User: The target is an addiction module RelE/StbE family toxin from Actinomycetes.
Target sequence: MTYRVEFSPSASRQFRKLDGSARRRIQGAIELLQGEPRPSGAKKLVGGDGEWRVRTGDYRIIYEIHDDVLLVLVLAVGHRREIYQRL
Starting binder: MTLSELMDKAEKIILENFSNPGVALSYLAKAKMAKNAGDKMEGVMYLFDMVDALRKIASSSEEAIVDDIENMIDDQADIVQAEDAAKAAAKHQ

Predicted structure:
């Protein structure tokens, strides 16, 4: 069972701003989510409306899981020092 | 768990498991000062500095300990971000 991935407009902008090594690392983590959107390292966020977080190195991916349509919607990507300060 | 409880727990874990933690504990002290001054997110950023210092001295068996500490910090970062957003919204209403 494979989930497709879409990026929100803001996540797309964040992804494009990353350097090549960061983009490759995040792409690899996203590919793993397509096969398993709730890996053991994933955390369901407190106070969110069903949002999840995974870590890969110094980077974080914030996403929603839509099981009914097999979709992982990426809401934010970024470095741990930046991603929690974007209001 | 509160940010203060995380800092206390991390300090205990560090002292119990690492033989040369001085740089990490210096960042923990800075994190506590930022929290006490009312800037919890600055405190969180110092806790990431603490994690970086721990990773520089961690053996392979200690990497899981550092990962567990970092997970707790990420959880607190989410909470602090939500608190800051709520305060910003209230200030404008």
């Amino acid at each position: 069972m494979t989930y497709r991935v879409e990026f929100s407009p803001s996540a797309s902008r964040q992804f494009r701003k990353l350097d090549g090594s960061a983009r490759r690392r995040i792409q690899g983590a996203i590919e793993l989510l397509q096969g398993e959107p709730r890996p053991s390292g994933a955390k369901k966020l407190v106070g969110g409306d069903g949002e999840w977080r995974v870590r890969t190195g110094d980077y974080r991916i914030i996403y929603e899981i839509h099981d009914d349509v097999l979709l992982v919607l990426v809401l934010a990507v970024g470095h741990r020092r930046e991603i929690y300060q974007r209001l | 768990m509160t940010l203060s409880e995380l800092m206390d727990k991390a300090e205990k874990i560090i002292l119990e498991n690492f033989s040369n933690p001085g740089v990490a504990l210096s960042y923990l002290a800075k994190a506590k000062m930022a929290k006490n001054a009312g800037d919890k997110m600055e405190g969180v950023m110092y806790l990431f500095d603490m994690v970086d210092a721990l990773r520089k001295i961690a053996s392979s068996s200690e990497e899981a300990i550092v990962d567990d500490i970092e997970n707790m910090i990420d959880d607190q970062a989410d909470i602090v971000q939500a608190e800051d957003a709520a305060k910003a919204a209230a200030k404008h209403q």

Advisor: Every structure and binding outcome discussed here is a computational prediction, not a measurement.

User: Evaluate the effect of glutamate 70 to serine on the binder's affinity.

Advisor: Predicted affinity falls sharply. The binder's Glu70, on helix 4, forms salt bridges with the target's Arg55, Arg60 and Arg80. Short, neutral serine probably cannot hold this cluster, and the mutant finds no reliable pose.

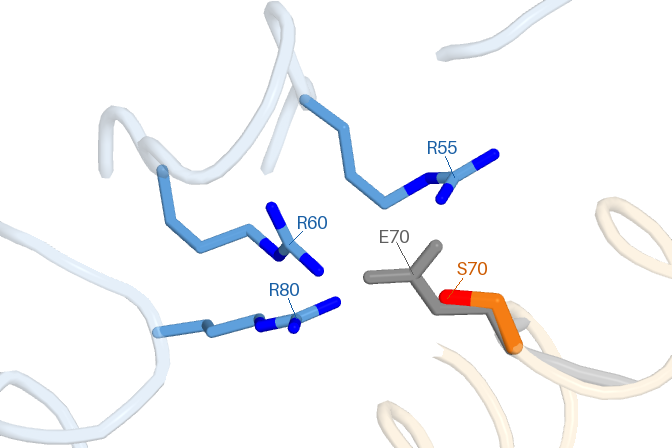
Glutamate 70 to serine, overlaid on the earlier pose, with the old side chain gray, the new orange, and target Arg55, Arg60 and Arg80 blue. Each close-up shows one of several predicted models, with close polar atoms joined by dashes; a bond that most other predictions lack is treated as absent in the text.

User: Is glutamate 70 to arginine predicted to make a better binder?

Advisor: No, it is predicted to be far worse, with no dependable placement. The edit puts a positive charge among the target arginines that glutamate attracts, so repulsion is likely.

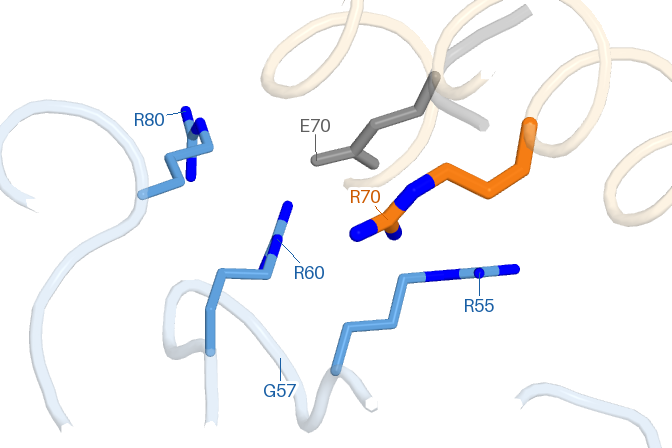
Glutamate 70 to arginine, with target Arg55, Arg60 and Arg80.

User: Might the phenylalanine 48 to arginine mutant bind more poorly?

Advisor: Yes, much poorer binding is expected. The binder's Phe48, on helix 3, rests against the target's Arg80 and Tyr84. Arginine presumably forfeits that aromatic packing while adding unwelcome charge, and the docking becomes uncertain.

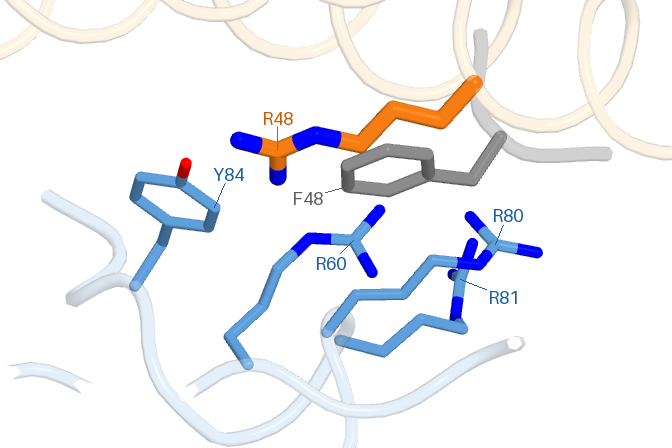
Phenylalanine 48 to arginine, with target Arg80 and Tyr84.

User: Does aspartate 74 to tyrosine sacrifice binding strength?

Advisor: Yes, heavily, in the prediction. The binder's Asp74, on helix 4, pairs with the target's Arg55 and Arg60 and hydrogen-bonds to its Tyr84. A bulky, neutral ring seems ill suited there, and no convincing complex emerges.

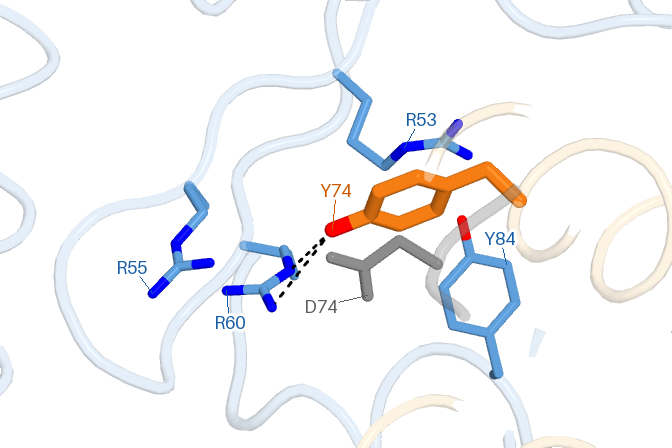
Aspartate 74 to tyrosine, with target Arg53, Arg55, Arg60 and Tyr84.

User: Would aspartate 78 to glutamate make binding weaker or stronger?

Advisor: Stronger, the prediction says. This helix 4 position keeps its salt bridge to the target's Arg53 and its packing against Tyr84, and now also touches Leu45. The extra methylene probably supplies the reach. This mutant becomes the incumbent, the best design so far.

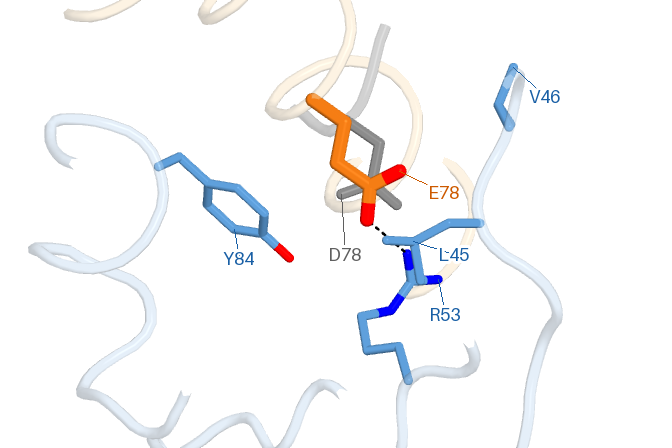
Aspartate 78 to glutamate, with target Leu45, Arg53 and Tyr84.

User: How does alanine 77 to lysine affect affinity?

Advisor: Predicted affinity decreases. The binder's Ala77 sits against the target's Tyr84, whereas lysine hydrogen-bonds to the backbone of target Arg80 and Glu82. Binder Asp74 loses its salt bridge to target Arg55 and its packing on Tyr84, which may outweigh the gains.

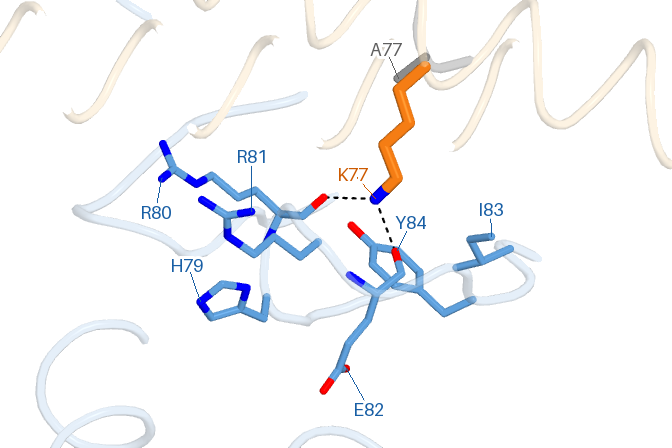
Alanine 77 to lysine, with target Arg80, Glu82 and Tyr84.

User: Is aspartate 74 to leucine predicted to improve on the incumbent?

Advisor: No, it is predicted to be far worse, and its pose is unresolved. Leucine is nearer aspartate's size than tyrosine is, but cannot form salt bridges or side-chain hydrogen bonds, so bulk alone seems not to be the problem.

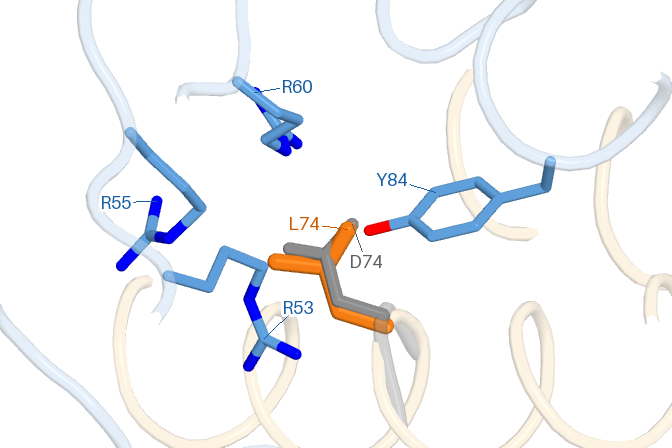
Aspartate 74 to leucine, overlaid on the earlier pose, with target Arg53, Arg55, Arg60 and Tyr84.

User: Might alanine 77 to glutamate weaken binding?

Advisor: Yes, poorer binding is expected. Glutamate gains salt bridges to the target's Arg53 and Arg60 and a hydrogen bond to Tyr84, but the pose shifts and binder Glu70 loses Arg60. Since long side chains of either charge fare worse, small alanine probably fits best.

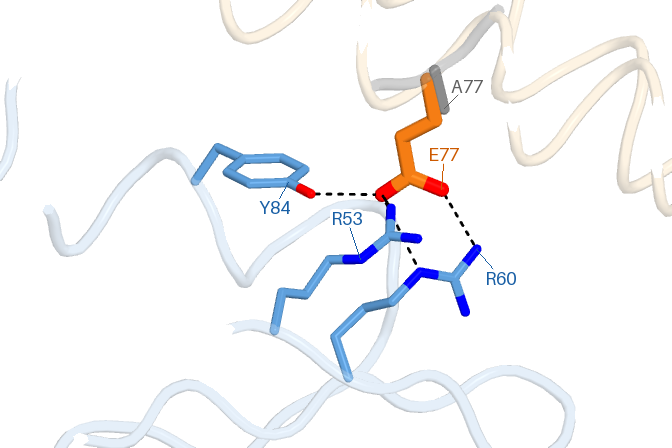
Alanine 77 to glutamate, the old binder overlaid on the new pose, with target Arg53, Arg60 and Tyr84.

User: Do lysine 12 to threonine, glutamate 63 to lysine and asparagine 71 to aspartate together sacrifice strength?

Advisor: No, predicted strength improves. Binder positions 12 and 63 make no lasting target contact. Position 71, on helix 4, trades a hydrogen bond to the target's Arg55 for salt bridges with Arg53 and Arg55, although binder Asp75 loses target Lys43. The new acid is a plausible cause, but no edit is tested alone. All three join the incumbent.

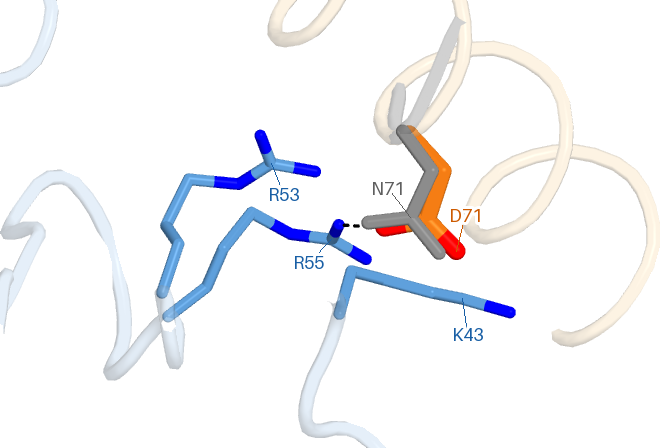
Asparagine 71 to aspartate, with target Lys43, Arg53 and Arg55.

User: Would the aspartate 74 to glutamine mutant bind more weakly or more strongly?

Advisor: Much more weakly, by prediction, with no trustworthy pose. The incumbent's Asp74 bridges the target's Arg53, Arg55 and Arg60. Glutamine can hydrogen-bond but is neutral, like tyrosine and leucine, so the negative charge appears essential.

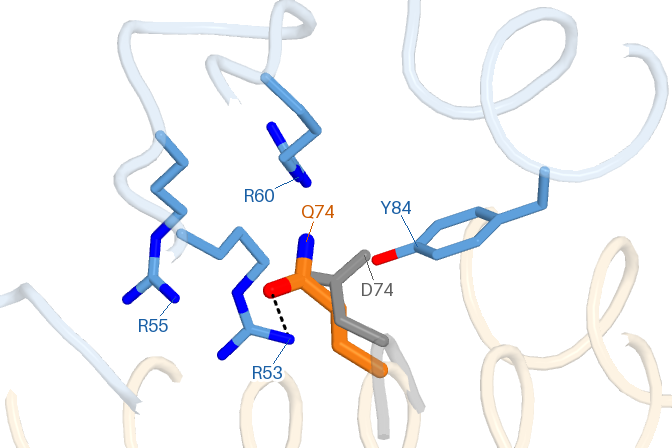
Aspartate 74 to glutamine, with target Arg53, Arg55, Arg60 and Tyr84.

User: Evaluate the effect of valine 23 to aspartate.

Advisor: Predicted affinity increases. Neither residue at this helix 2 position touches the target consistently, so contacts do not explain the gain. The edit is carried into the incumbent.

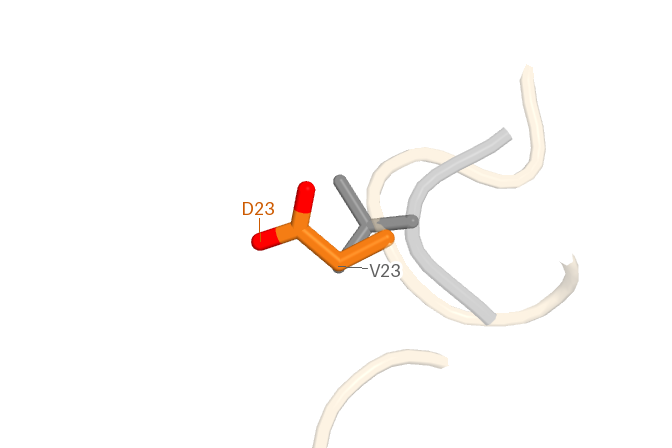
Valine 23 to aspartate, with no target residue near enough to draw.

User: Is the glutamate 78 to glutamine mutant predicted to be the better binder?

Advisor: No, it is predicted to be comparable. Glutamine loses the salt bridge to the target's Arg53 and the packing on Tyr84, but still touches Leu45 and hydrogen-bonds to the backbone of Val46. Charge seems dispensable here. The incumbent keeps Glu78.

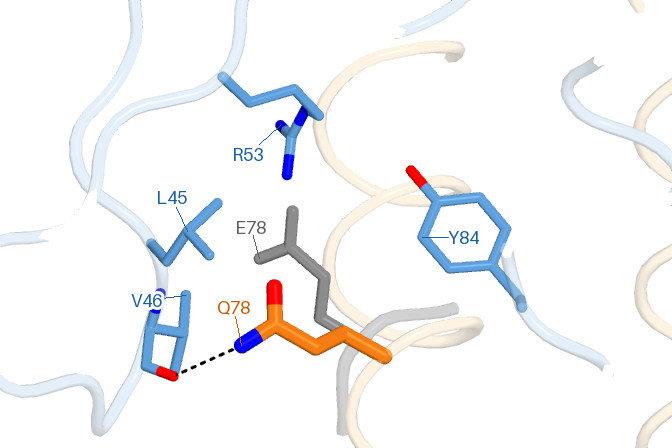
Glutamate 78 to glutamine, with target Leu45, Val46, Arg53 and Tyr84.

User: Might returning glutamate 78 to aspartate give poorer binding?

Advisor: Yes, poorer binding is expected. Aspartate retains the salt bridge to the target's Arg53 but loses Leu45, Val46 and Tyr84. Taken with glutamine, this suggests that length matters more than charge.

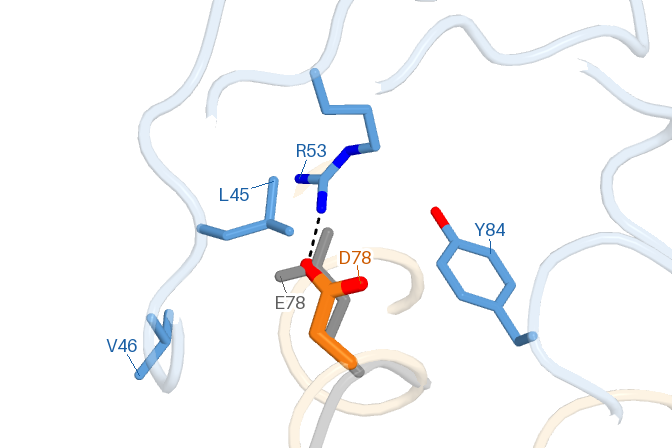
Glutamate 78 to aspartate, with target Leu45, Val46, Arg53 and Tyr84.

User: Does methionine 41 to valine sacrifice strength?

Advisor: No, predicted strength is preserved. The binder's Met41, on helix 3, lies against the target's Tyr84 and Gln85, while shorter valine makes no steady contact. That packing may be peripheral, or offset by binder Glu78's new contacts with target Val46 and Gly47. The incumbent is unchanged.

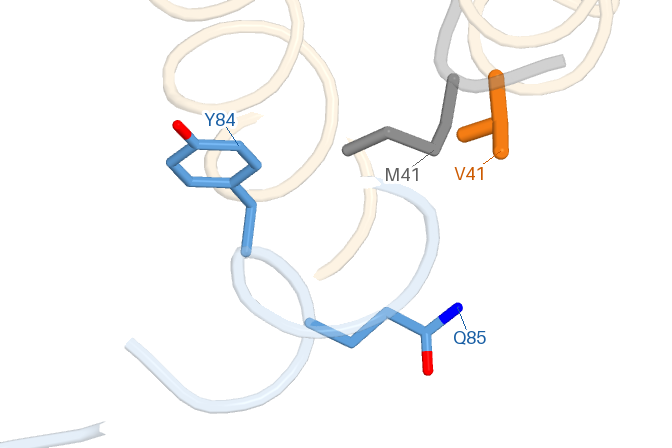
Methionine 41 to valine, with target Tyr84 and Gln85.

User: Would glutamine 81 to asparagine weaken or strengthen binding?

Advisor: Probably neither; the predictions are roughly equal. The binder's Gln81, on helix 4, hydrogen-bonds to the backbone of target Ile83, Tyr84 and Arg86. The shorter amide keeps only its bond and packing with Tyr84, which apparently suffice. The incumbent retains Gln81.

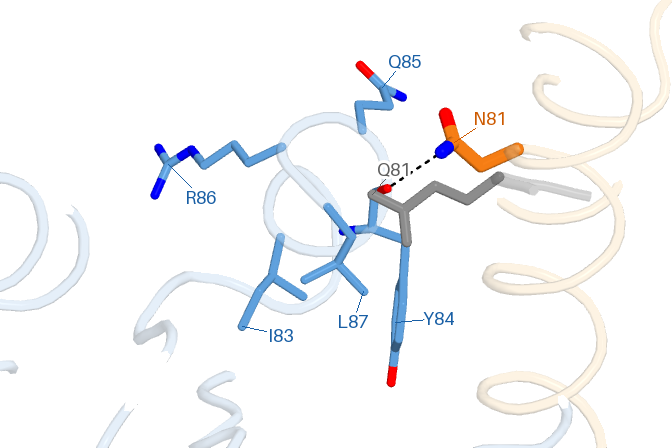
Glutamine 81 to asparagine, with target Ile83, Tyr84 and Arg86.

User: Evaluate aspartate 75 to glutamate, alanine 77 to valine and glutamine 81 to phenylalanine together.

Advisor: Predicted affinity drops steeply. Binder position 75 loses its salt bridge to the target's Arg53. Binder Val77 and Phe81 both touch target Tyr84, but phenylalanine cannot make glutamine's hydrogen bonds. Those polar losses may be responsible, though no single edit can be blamed.

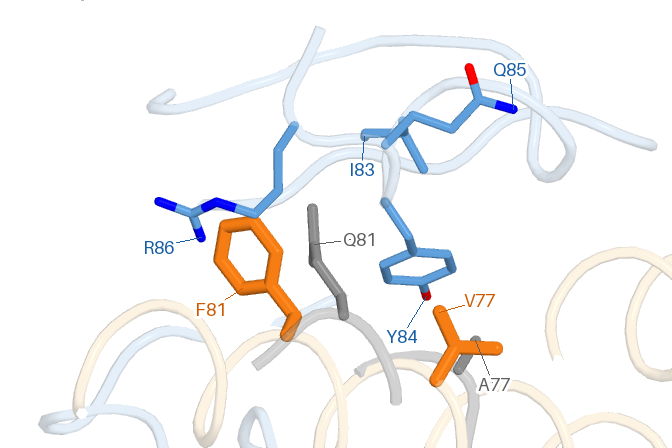
Glutamine 81 to phenylalanine and alanine 77 to valine, with target Ile83, Tyr84 and Arg86.

User: Is aspartate 71 to tryptophan predicted to bind better?

Advisor: No, far worse in the prediction. The ring lies against the target's Gly41, Lys43 and Arg55, but the salt bridge to Arg55 disappears, as does the one from binder Asp67. Added packing seems a poor substitute for charge pairing here.

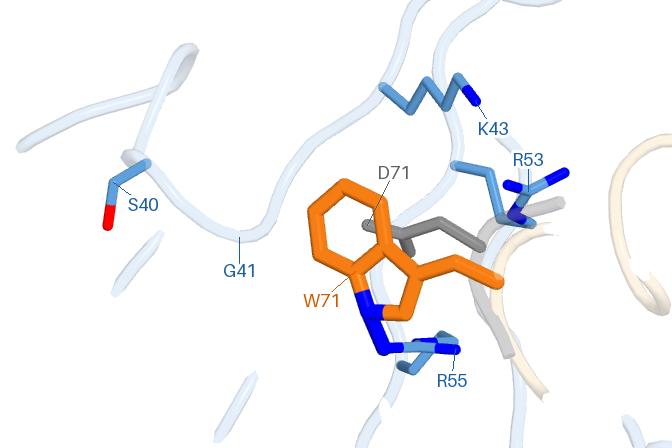
Aspartate 71 to tryptophan, with target Gly41, Lys43 and Arg55.

User: Might phenylalanine 48 to isoleucine, aspartate 49 to lysine and alanine 77 to leucine together bind more poorly?

Advisor: Yes, much poorer binding is expected. Binder Ile48 keeps the target's Arg80 but misses Tyr84, and Lys49 gives up aspartate's salt bridge to target Arg81. Binder Leu77 touches both Arg80 and Tyr84. A loosened helix 3 is a plausible cause, but the edits cannot be separated.

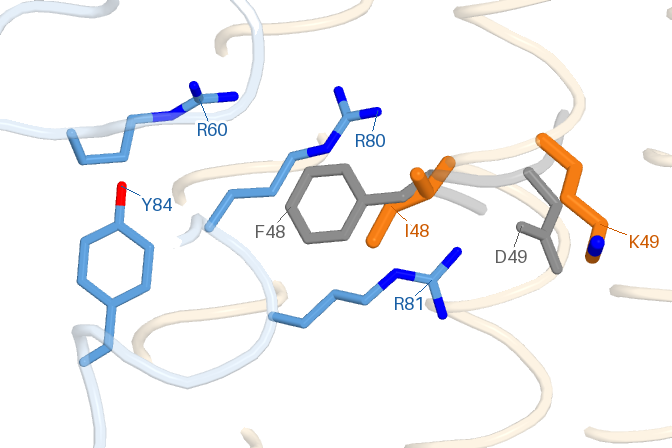
Phenylalanine 48 to isoleucine and aspartate 49 to lysine, with target Arg80, Arg81 and Tyr84.

User: Do phenylalanine 48 to aspartate, glutamate 70 to phenylalanine and isoleucine 79 to valine sacrifice strength?

Advisor: Yes, the predicted loss is large, and no credible pose remains. The binder gives up the ring against target Arg80 and Tyr84 and the acid among the arginines, and shortens a side chain touching target Val46. Earlier single edits at 48 and 70 suggest either could be enough.

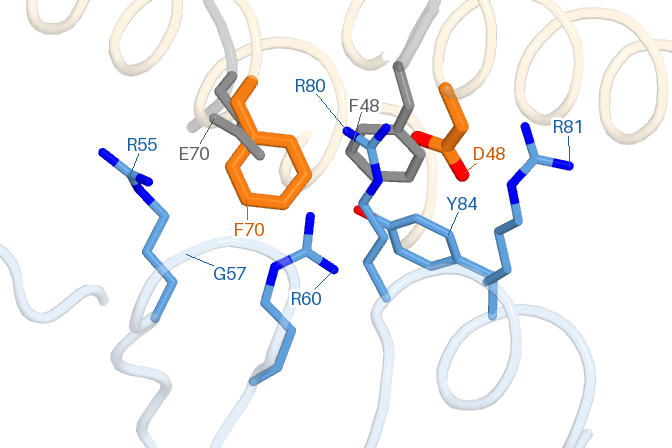
Glutamate 70 to phenylalanine and phenylalanine 48 to aspartate, with target Arg55, Arg60, Arg80 and Tyr84.

User: Which design is best overall, and what does this target want?

Advisor: The incumbent is predicted to bind far better than the start, with a confidently modelled interface. It carries lysine 12 to threonine, valine 23 to aspartate, glutamate 63 to lysine, asparagine 71 to aspartate and aspartate 78 to glutamate.

Final sequence: MTLSELMDKAETIILENFSNPGDALSYLAKAKMAKNAGDKMEGVMYLFDMVDALRKIASSSEKAIVDDIEDMIDDQAEIVQAEDAAKAAAKHQ

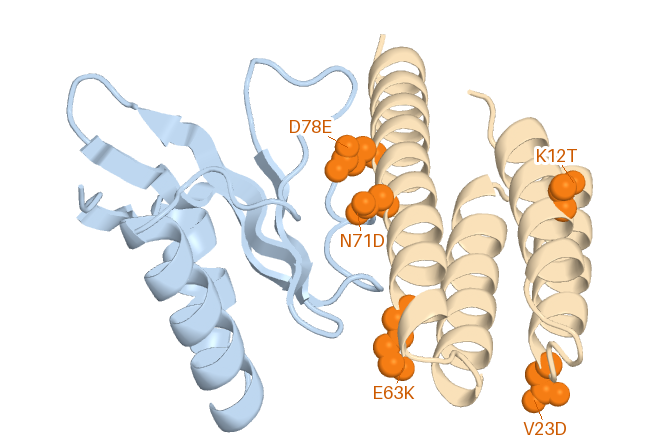
The final complex, with the target pale blue, the binder pale orange and the changed side chains as orange spheres.

The predictions favor an acidic face on binder helix 4, with Glu70 and Asp74, supported by Asp71, meeting the target's Arg53, Arg55, Arg60 and Arg80. On helix 3 they favor aromatic Phe48 against target Arg80 and Tyr84, while binder Asp49 and Asp52 pair with target Arg81.

Binder position 77 does best small, and position 78 long enough to reach target Leu45 and Val46, whether acid or amide. Position 81 accepts either amide, and position 41 tolerates a shorter side chain. The predictions argue against removing the charge at 70 or 74, replacing the ring at 48, putting a bulky ring at 71, or placing a long charged residue at 77.